Target, an HTH cro/C1-type domain-containing protein from Mycobacterium: MAQLEPSHPATTYFAERLQELASTTNVRTHDDSGQVRKMTPLRLQKLLKEQAPDLPVSQTQIYRYYHGEAAPRLDVVWELAHLLGVSPRAFLPE

Starting nanobody, numbered sequentially along the chain: QVQLQESGGGLVAAGGSLRLSCAASGNTSSIQTYGWYRQAPGKERELVASININDYTRYADSVKGRFTISRDNAKNTVYLAMASLKPEDTAVYYCAASDWVIFSRYYGSESYYEYWGQGTQVTVSS

Structure prediction before any mutation:
Amino acid sequence: MAQLEPSHPATTYFAERLQELASTTNVRTHDDSGQVRKMTPLRLQKLLKEQAPDLPVSQTQIYRYYHGEAAPRLDVVWELAHLLGVSPRAFLPE
Amino acid sequence: QVQLQESGGGLVAAGGSLRLSCAASGNTSSIQTYGWYRQAPGKERELVASININDYTRYADSVKGRFTISRDNAKNTVYLAMASLKPEDTAVYYCAASDWVIFSRYYGSESYYEYWGQGTQVTVSS
Repeated sequence: MAQLEPSHPATTYFAERLQELASTTNVRTHDDSGQVRKMTPLRLQKLLKEQAPDLPVSQTQIYRYYHGEAAPRLDVVWELAHLLGVSPRAFLPE
Repeated sequence: QVQLQESGGGLVAAGGSLRLSCAASGNTSSIQTYGWYRQAPGKERELVASININDYTRYADSVKGRFTISRDNAKNTVYLAMASLKPEDTAVYYCAASDWVIFSRYYGSESYYEYWGQGTQVTVSS
């Protein structure tokens, strides 16, 4: 039977930073008004599709990035960084 | 409810430097983005620089390398350090703030900023 491979430390670091930034950053969509909402993988996927509609990232993929189960491509990293108002470097260890 | 007050404008010779300040008062803990806008005579108001709670900065191409935005949370103050000033930098400069991190696609859009100062005149002479 296949074994799950351990996540690479970079993938784990990405997920931890994504969760941290999502918890502290109030990102407004066009139809949000007046209230801070908890950032969830579902909300993050919705925001990403609004910002970069040509980047086909499913809710399942965002969930996996959020929980350190898969590493995103560089174009996804770039779009997530700009969505959350940070440099892409925020997702790499120093 | 947030109030913004600019200071530090004035007349300066071309090639000179000036530092604008924007003091925020009221419910300042809700602010997630500050921006500096400017409006030159006969032109539309444009974003000059912005900084958010994650200290991510953006600059208009026309000021990159010459202007620096920064903030001091302890003083609830945002600064615009302007160097190598040119006559085309002459404008009224406005401080603006938002309770939100501005979506990257819309970072220059005034409609995303809820709070505005009265403006301070910067005049750069030859």

The site combines a target strand, Asn26 to Arg28, with neighboring Val36, a helical patch around Leu47 and Leu83, and the loop from Gly85 to Ser87. The nanobody's CDR1 meets target Asn26, CDR2 lies against the loop, and CDR3 spans the strand and helices. All structures and changes in binding described here come from computation, not experiment.

Trial 1 is R58L+W100H+R105V. Binder Arg58 grazes target His82, Trp100 covers the strand and Gly34 to Val36, and Arg105 hydrogen-bonds to the target's Gln51 backbone. The variant is expected to be a weaker binder than the start. It has no reliable pose, and the loss cannot be assigned to any one replacement.

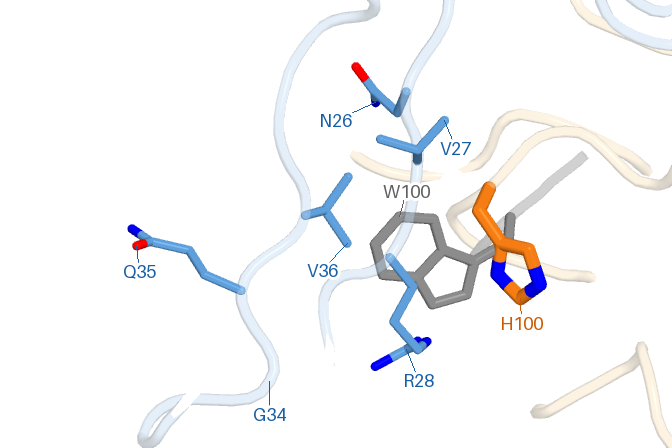
W100H, with the old side chain gray, the new one orange, and target Asn26 to Arg28 and Gly34 to Val36 blue. Each close-up shows one of several predicted models, with close polar atoms joined by dashes; the text follows the consensus of the predictions, so the two can differ.

Trial 2, I53A+R58Q, changes CDR2 residues that only brush target Thr24 and His82, respectively. A far weaker binder is expected. No dependable pose emerges, and such light original contacts do not explain so large a drop.

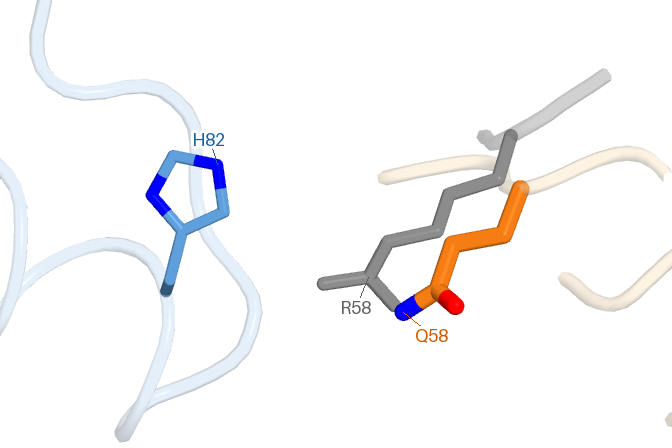
R58Q beside target His82.

Trial 3 is V101I+F103L+R105K. Binder Val101 rests on target Thr25 and pairs backbones with Asn26, Phe103 contacts Leu47, Glu50, Gln51 and Leu83, and Arg105 bonds to Gln51. Predicted binding is about unchanged, so the start stays. Ile101 keeps the backbone pairing, Leu103 meets target Val27, Glu50 and Leu83, and Lys105 bonds to the Glu50 backbone. These conservative replacements probably preserve enough of the original chemistry.

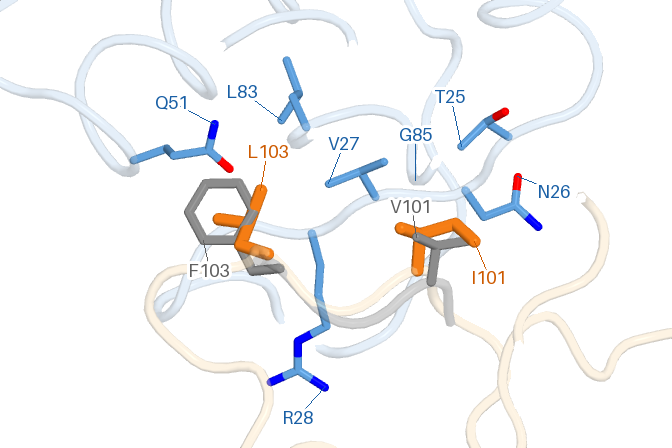
F103L and V101I near target Thr25 to Arg28, Gln51 and Leu83.

Trial 4, D99R, reverses the charge of a residue that skims target Asn26. This is expected to be a stronger binder and becomes the best design so far. Arg99 makes a backbone hydrogen bond with target Asn26 and lies against Val36, while binder Ser111 gains a bond to target Arg28. Binder Trp100 and Phe103 shed some packing. Arginine's long aliphatic stem may suit the valine better than a short carboxylate does.

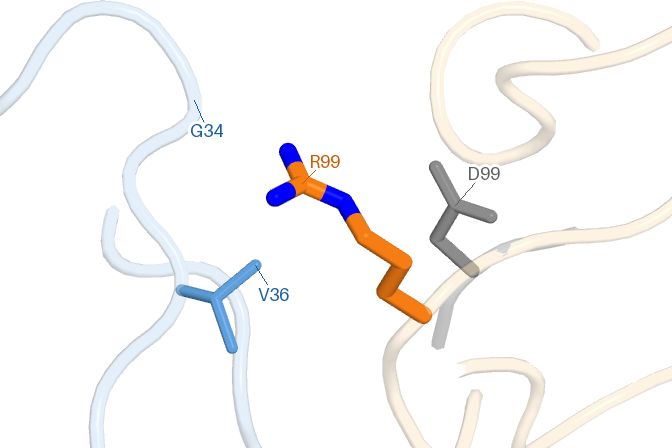
D99R with target Gly34 and Val36.

Trial 5 adds F103W, where the phenylalanine now sits on target Leu47 and Leu83. The prediction is a weaker binder than D99R alone. Trp103 leaves target Leu47, reaches Thr29 and Glu50, and hydrogen-bonds to Gln51. Elsewhere, binder Tyr56 loses its bond to target His82, and Arg99 its packing on Val36. The larger ring may be nudging the whole interface out of place.

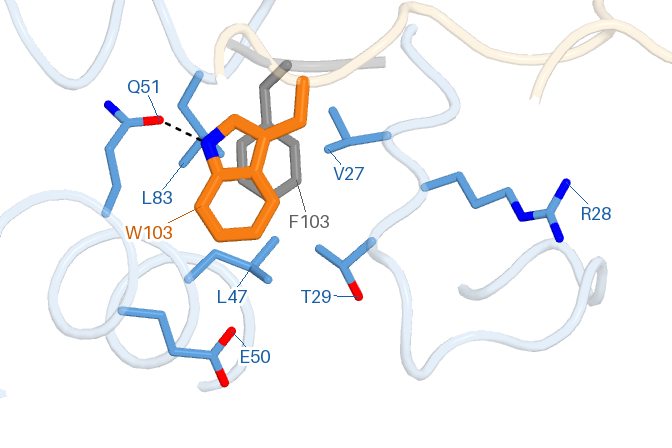
F103W among target Thr29, Leu47, Glu50, Gln51 and Leu83.

Trial 6 is N54F+Y56H+W100Y. Binder Asn54 hydrogen-bonds to the target's Leu84 backbone, Tyr56 bonds to His82 and covers the loop, and Trp100 spans the strand and Val36. The result is expected to be a much weaker binder, with no settled pose. Phenylalanine cannot supply asparagine's side-chain hydrogen bond, which is one possible cause among several.

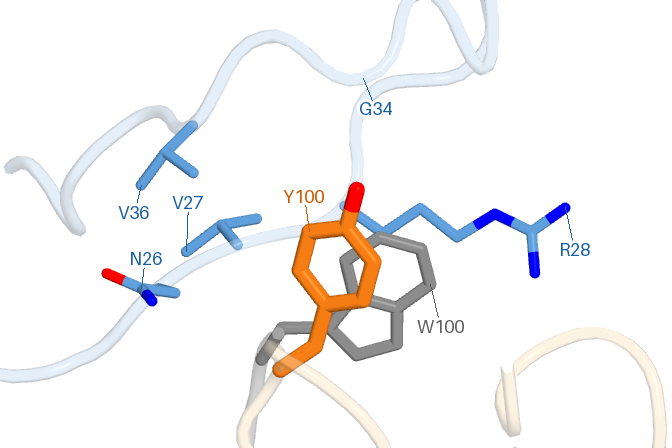
W100Y against target Asn26 to Arg28, Gly34 and Val36.

In trial 7, I53Y+F103E, the old isoleucine lightly touches target Thr24 and the phenylalanine contacts Leu47 and Leu83. Expected binding falls sharply, and the variant cannot be placed with confidence. Burying a carboxylate against leucines is probably costly, although Tyr53 may contribute too.

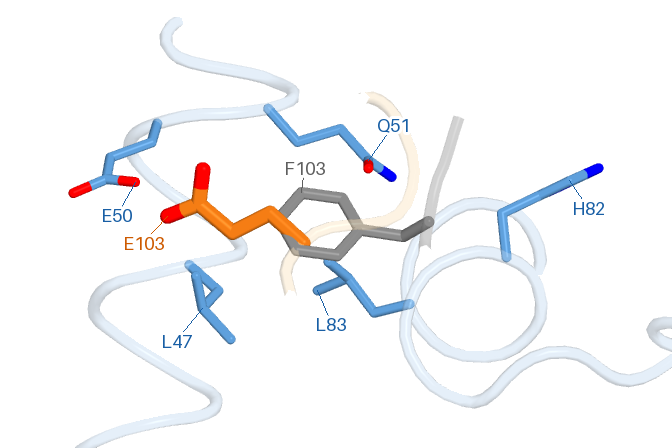
F103E, overlaid on the earlier design's pose, near target Leu47, Glu50 and Leu83.

Trial 8, Y112H, replaces a ring that leans on target Arg28. It should bind about as well as the best design so far and is not kept. His112 leans on the same arginine, suggesting that a smaller ring can do this job.

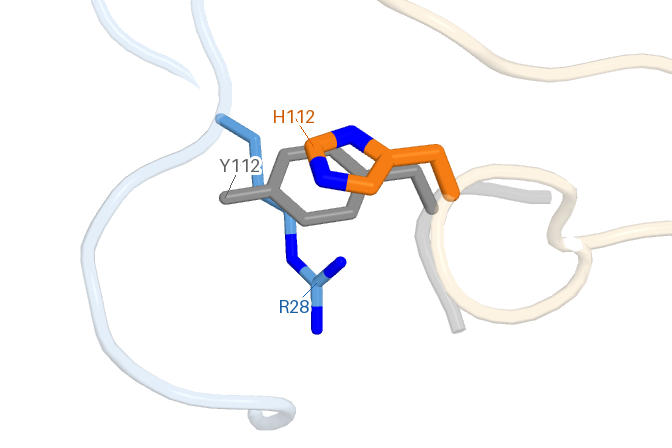
Y112H next to target Arg28.

Trial 9 is R99K+Y106F+Y112I. Binder Arg99 engages target Asn26 and Val36, Tyr106 grazes Glu50, and Tyr112 rests on Arg28. Together the replacements are expected to give a far weaker binder. Without a trustworthy pose the cause stays open, even though R99K and Y106F look mild on paper.

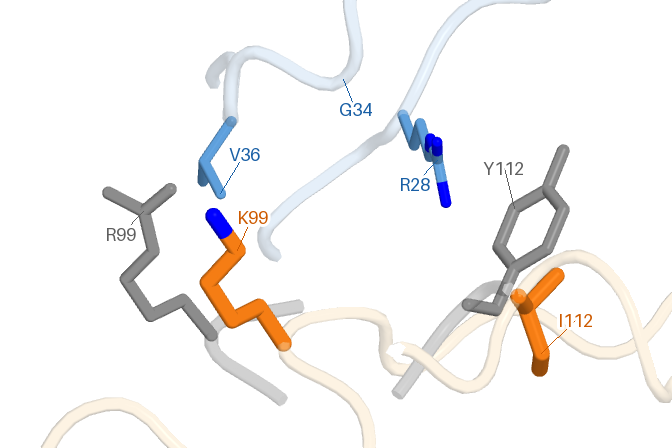
R99K and Y112I with target Arg28, Gly34 and Val36.

Trial 10 is W100A+R105K. The tryptophan covers target Asn26 to Arg28 and Val36, and the arginine now bonds to the target's Glu50 backbone. A stronger binder is expected, so both replacements join D99R. Ala100 still touches target Val27 and Val36, while Lys105 makes only glancing contact. Binder Gln32 gains packing on target Thr25, and Tyr106 and Tyr112 gain hydrogen bonds to target His30 and Arg28, though Ser111 loses its bond. Removing bulk may let neighboring residues settle closer, but neither replacement is tested alone here.

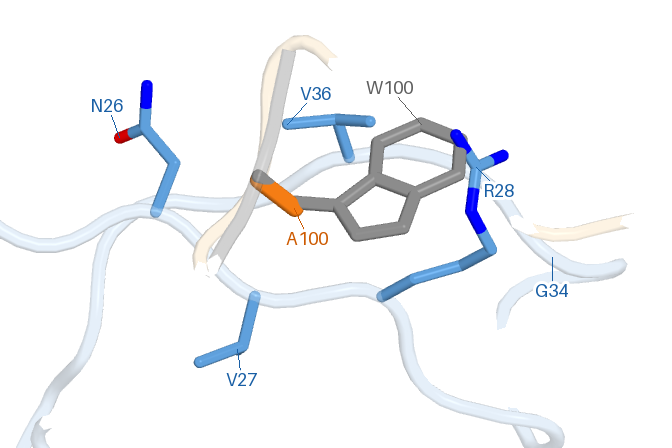
W100A facing target Asn26 to Arg28, Gly34 and Val36.

Trial 11, A100P, replaces the alanine lying on target Val27 and Val36. This variant is expected to be a much weaker binder and has no reliable pose. Proline removes a backbone NH and restricts the chain, which could disturb the adjacent pairing of binder Val101 with target Asn26.

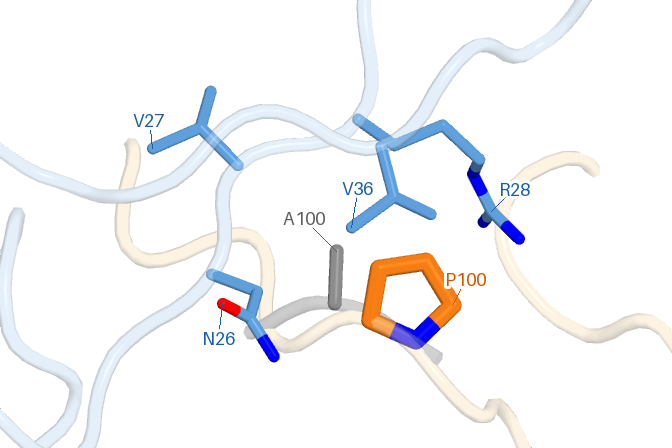
A100P by target Asn26 to Arg28 and Val36.

Trial 12, R58Q+S104N, alters residues at the fringe of target His82 and Gln51, respectively. No real change in binding is predicted, and neither is kept. Gln58 has no lasting contact, and Asn104 only skims target Gln51 and His82. Neither side chain seems to carry much load, which casts suspicion on I53A in trial 2.

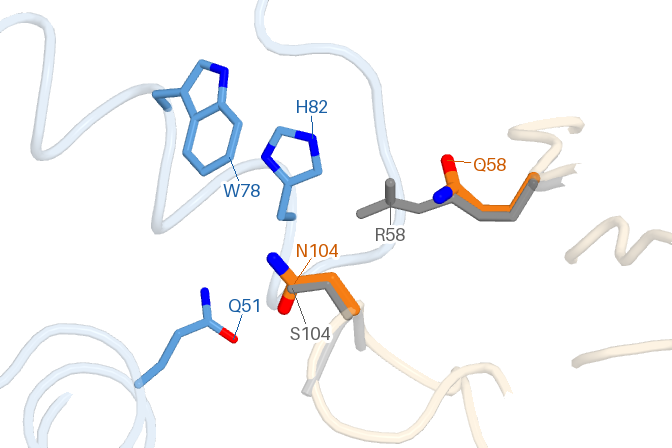
S104N and R58Q with target Gln51, Trp78 and His82.

Trial 13 is V101T+F103L. The valine sits on target Thr25 and pairs with Asn26, and the phenylalanine contacts Leu47 and Leu83. The pair is expected to make a weaker binder. Thr101 adds a hydrogen bond to target Asn26 and binder Ile102 joins the strand, but Leu103 loses steady contact and Asn54 loses its bond to target Leu84. Since trial 3 tolerates F103L, the polar threonine may be shifting the loop, though the backgrounds differ.

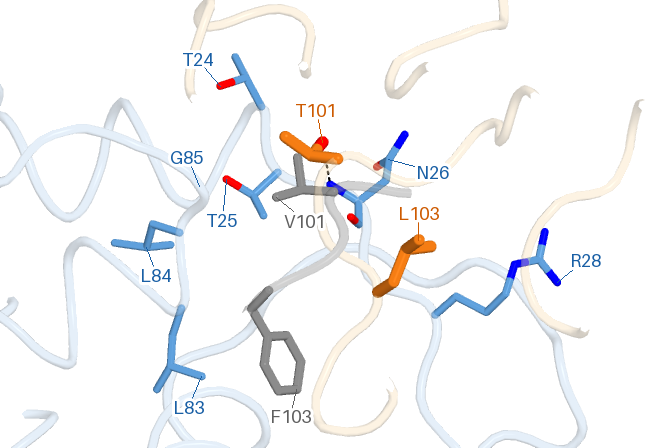
V101T and F103L near target Thr25, Asn26, Leu83 and Leu84.

Trial 14, I53S, changes only the residue that brushes target Thr24. A weaker binder is predicted. Ser53 has no persistent target contact, and binder Tyr112 loses its backbone bond to target Arg28 while Tyr106 gains a bond to Glu50. Contacts explain little here; isoleucine may support the nanobody's own loop shape, consistent with the losses in variants carrying alanine or tyrosine.

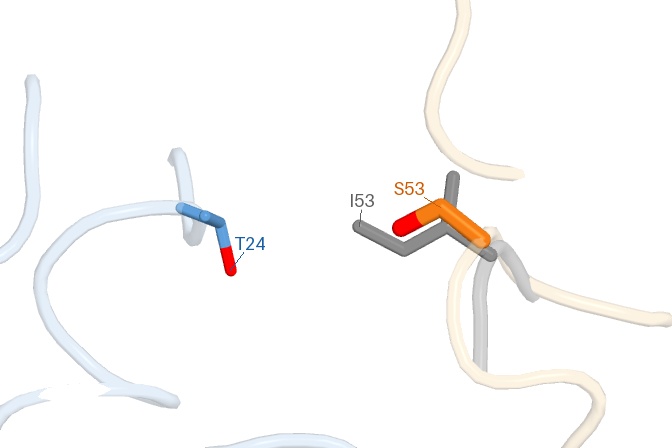
I53S beside target Thr24.

Trial 15 is Q32H+Y56I+F103N. Binder Gln32 hydrogen-bonds to the target backbone at Thr24 and Asn26, Tyr56 holds His82 and the loop, and Phe103 covers Leu47 and Leu83. The combination is expected to be a far weaker binder, and its placement is uncertain. It probably gives up polar and hydrophobic anchors in all three CDRs at once.

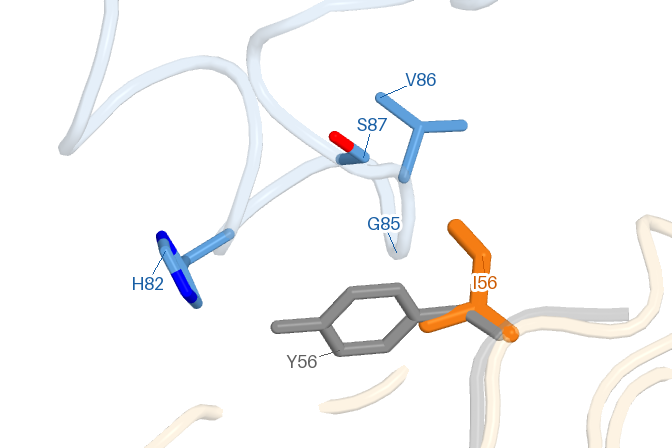
Y56I, overlaid on the earlier design's pose, with target His82 and Gly85 to Ser87.

Trial 16 is F103L+S104P+Y112S. Binder Phe103 rests on target Leu47 and Leu83, Ser104 grazes Gln51, and Tyr112 packs and hydrogen-bonds with Arg28 and His30. This is expected to be a stronger binder, and all three replacements carry forward. Leu103 keeps both target leucines and adds Val27, Pro104 settles on target His82 and Leu83, and Ser112 retains the backbone bond to Arg28. Proline may stiffen the loop while extending the hydrophobic contact, but the gain belongs to the set.

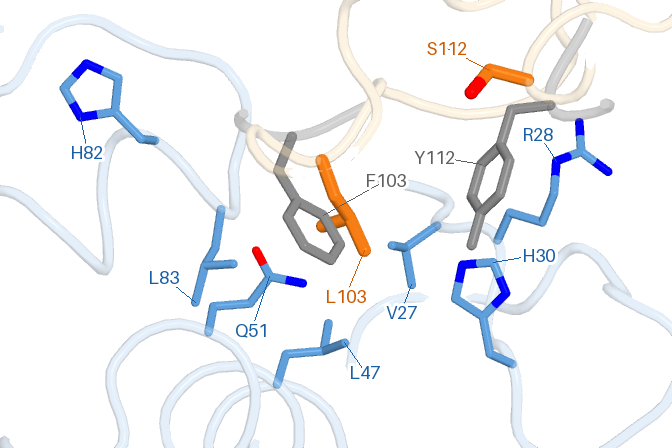
F103L and Y112S among target Val27, Arg28, His30, Leu47 and Leu83.

Trial 17, A100D, puts an acid where alanine touches target Val27 and Val36. The expectation is a far weaker binder. Asp100 forms a salt bridge with target Arg28 and contacts Asn26, but leaves both valines, and binder Ser98 loses its bond to that arginine. The salt bridge probably cannot repay the lost packing and the cost of stripping water from the charge.

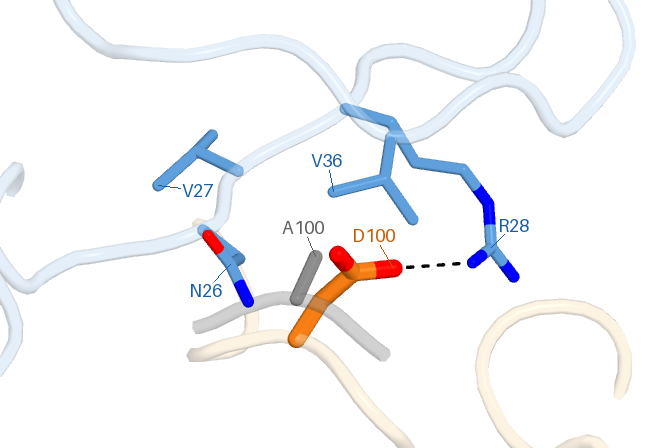
A100D with target Asn26 to Arg28 and Val36.

Trial 18 is V101Y+S112T. The valine contacts target Thr25 and pairs with Asn26, and the serine has a backbone bond to Arg28. The variant is expected to be a weaker binder. Both backbone bonds survive and Tyr101 reaches target His82 to Gly85, but binder Tyr56 loses packing on His82, and Pro104 on Leu83. The large ring likely crowds its neighbors.

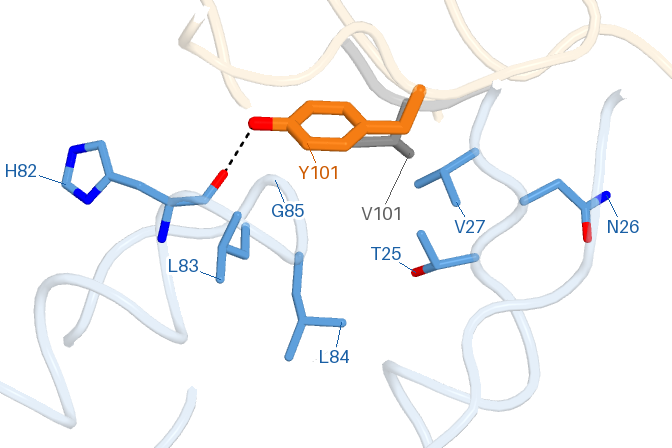
V101Y between target Thr25 to Val27 and His82 to Gly85.

The best design overall comes from trial 16 and carries D99R+W100A+F103L+S104P+R105K+Y112S. It has a confidently predicted interface and is expected to be a far stronger binder than the start.

Its sequence: QVQLQESGGGLVAAGGSLRLSCAASGNTSSIQTYGWYRQAPGKERELVASININDYTRYADSVKGRFTISRDNAKNTVYLAMASLKPEDTAVYYCAASRAVILPKYYGSESSYEYWGQGTQVTVSS

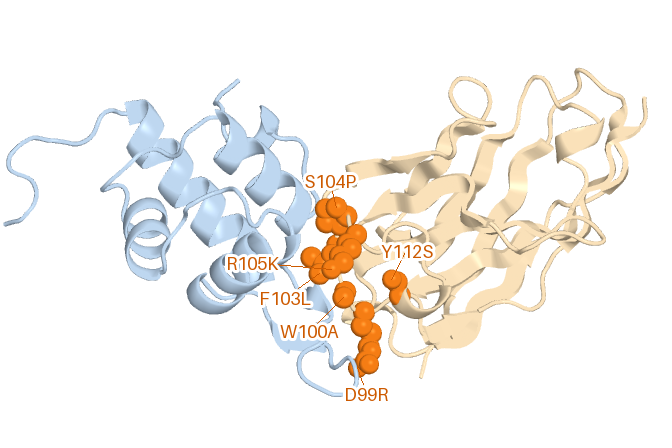
The final complex, with the target pale blue, the binder pale orange, and side chains that differ from the start as orange spheres.

The predictions favor a compact CDR3 along the target's strand: alanine at binder position 100 against target Val27 and Val36, and a modest aliphatic residue at 101, whose backbone pairs with Asn26. Arginine is preferred to aspartate at 99, despite ending up near the positive target Arg28. That residue is met by binder Ser98, the backbone bond from 112 and a salt bridge from Glu114. The target's Leu47 and Leu83 patch suits leucine or phenylalanine at 103, with leucine beside Pro104 in the best combination.

They also favor keeping binder Gln32, Asn52 and Asn54, whose amides bond to the target backbone, along with Tyr56 on target His82 and the inconspicuous Ile53. They disfavor proline or aspartate at 100, tryptophan at 103 and serine at 53. On the less direct evidence of combined replacements, polar or bulky residues at 101 and polar or charged ones at 103 are also best avoided.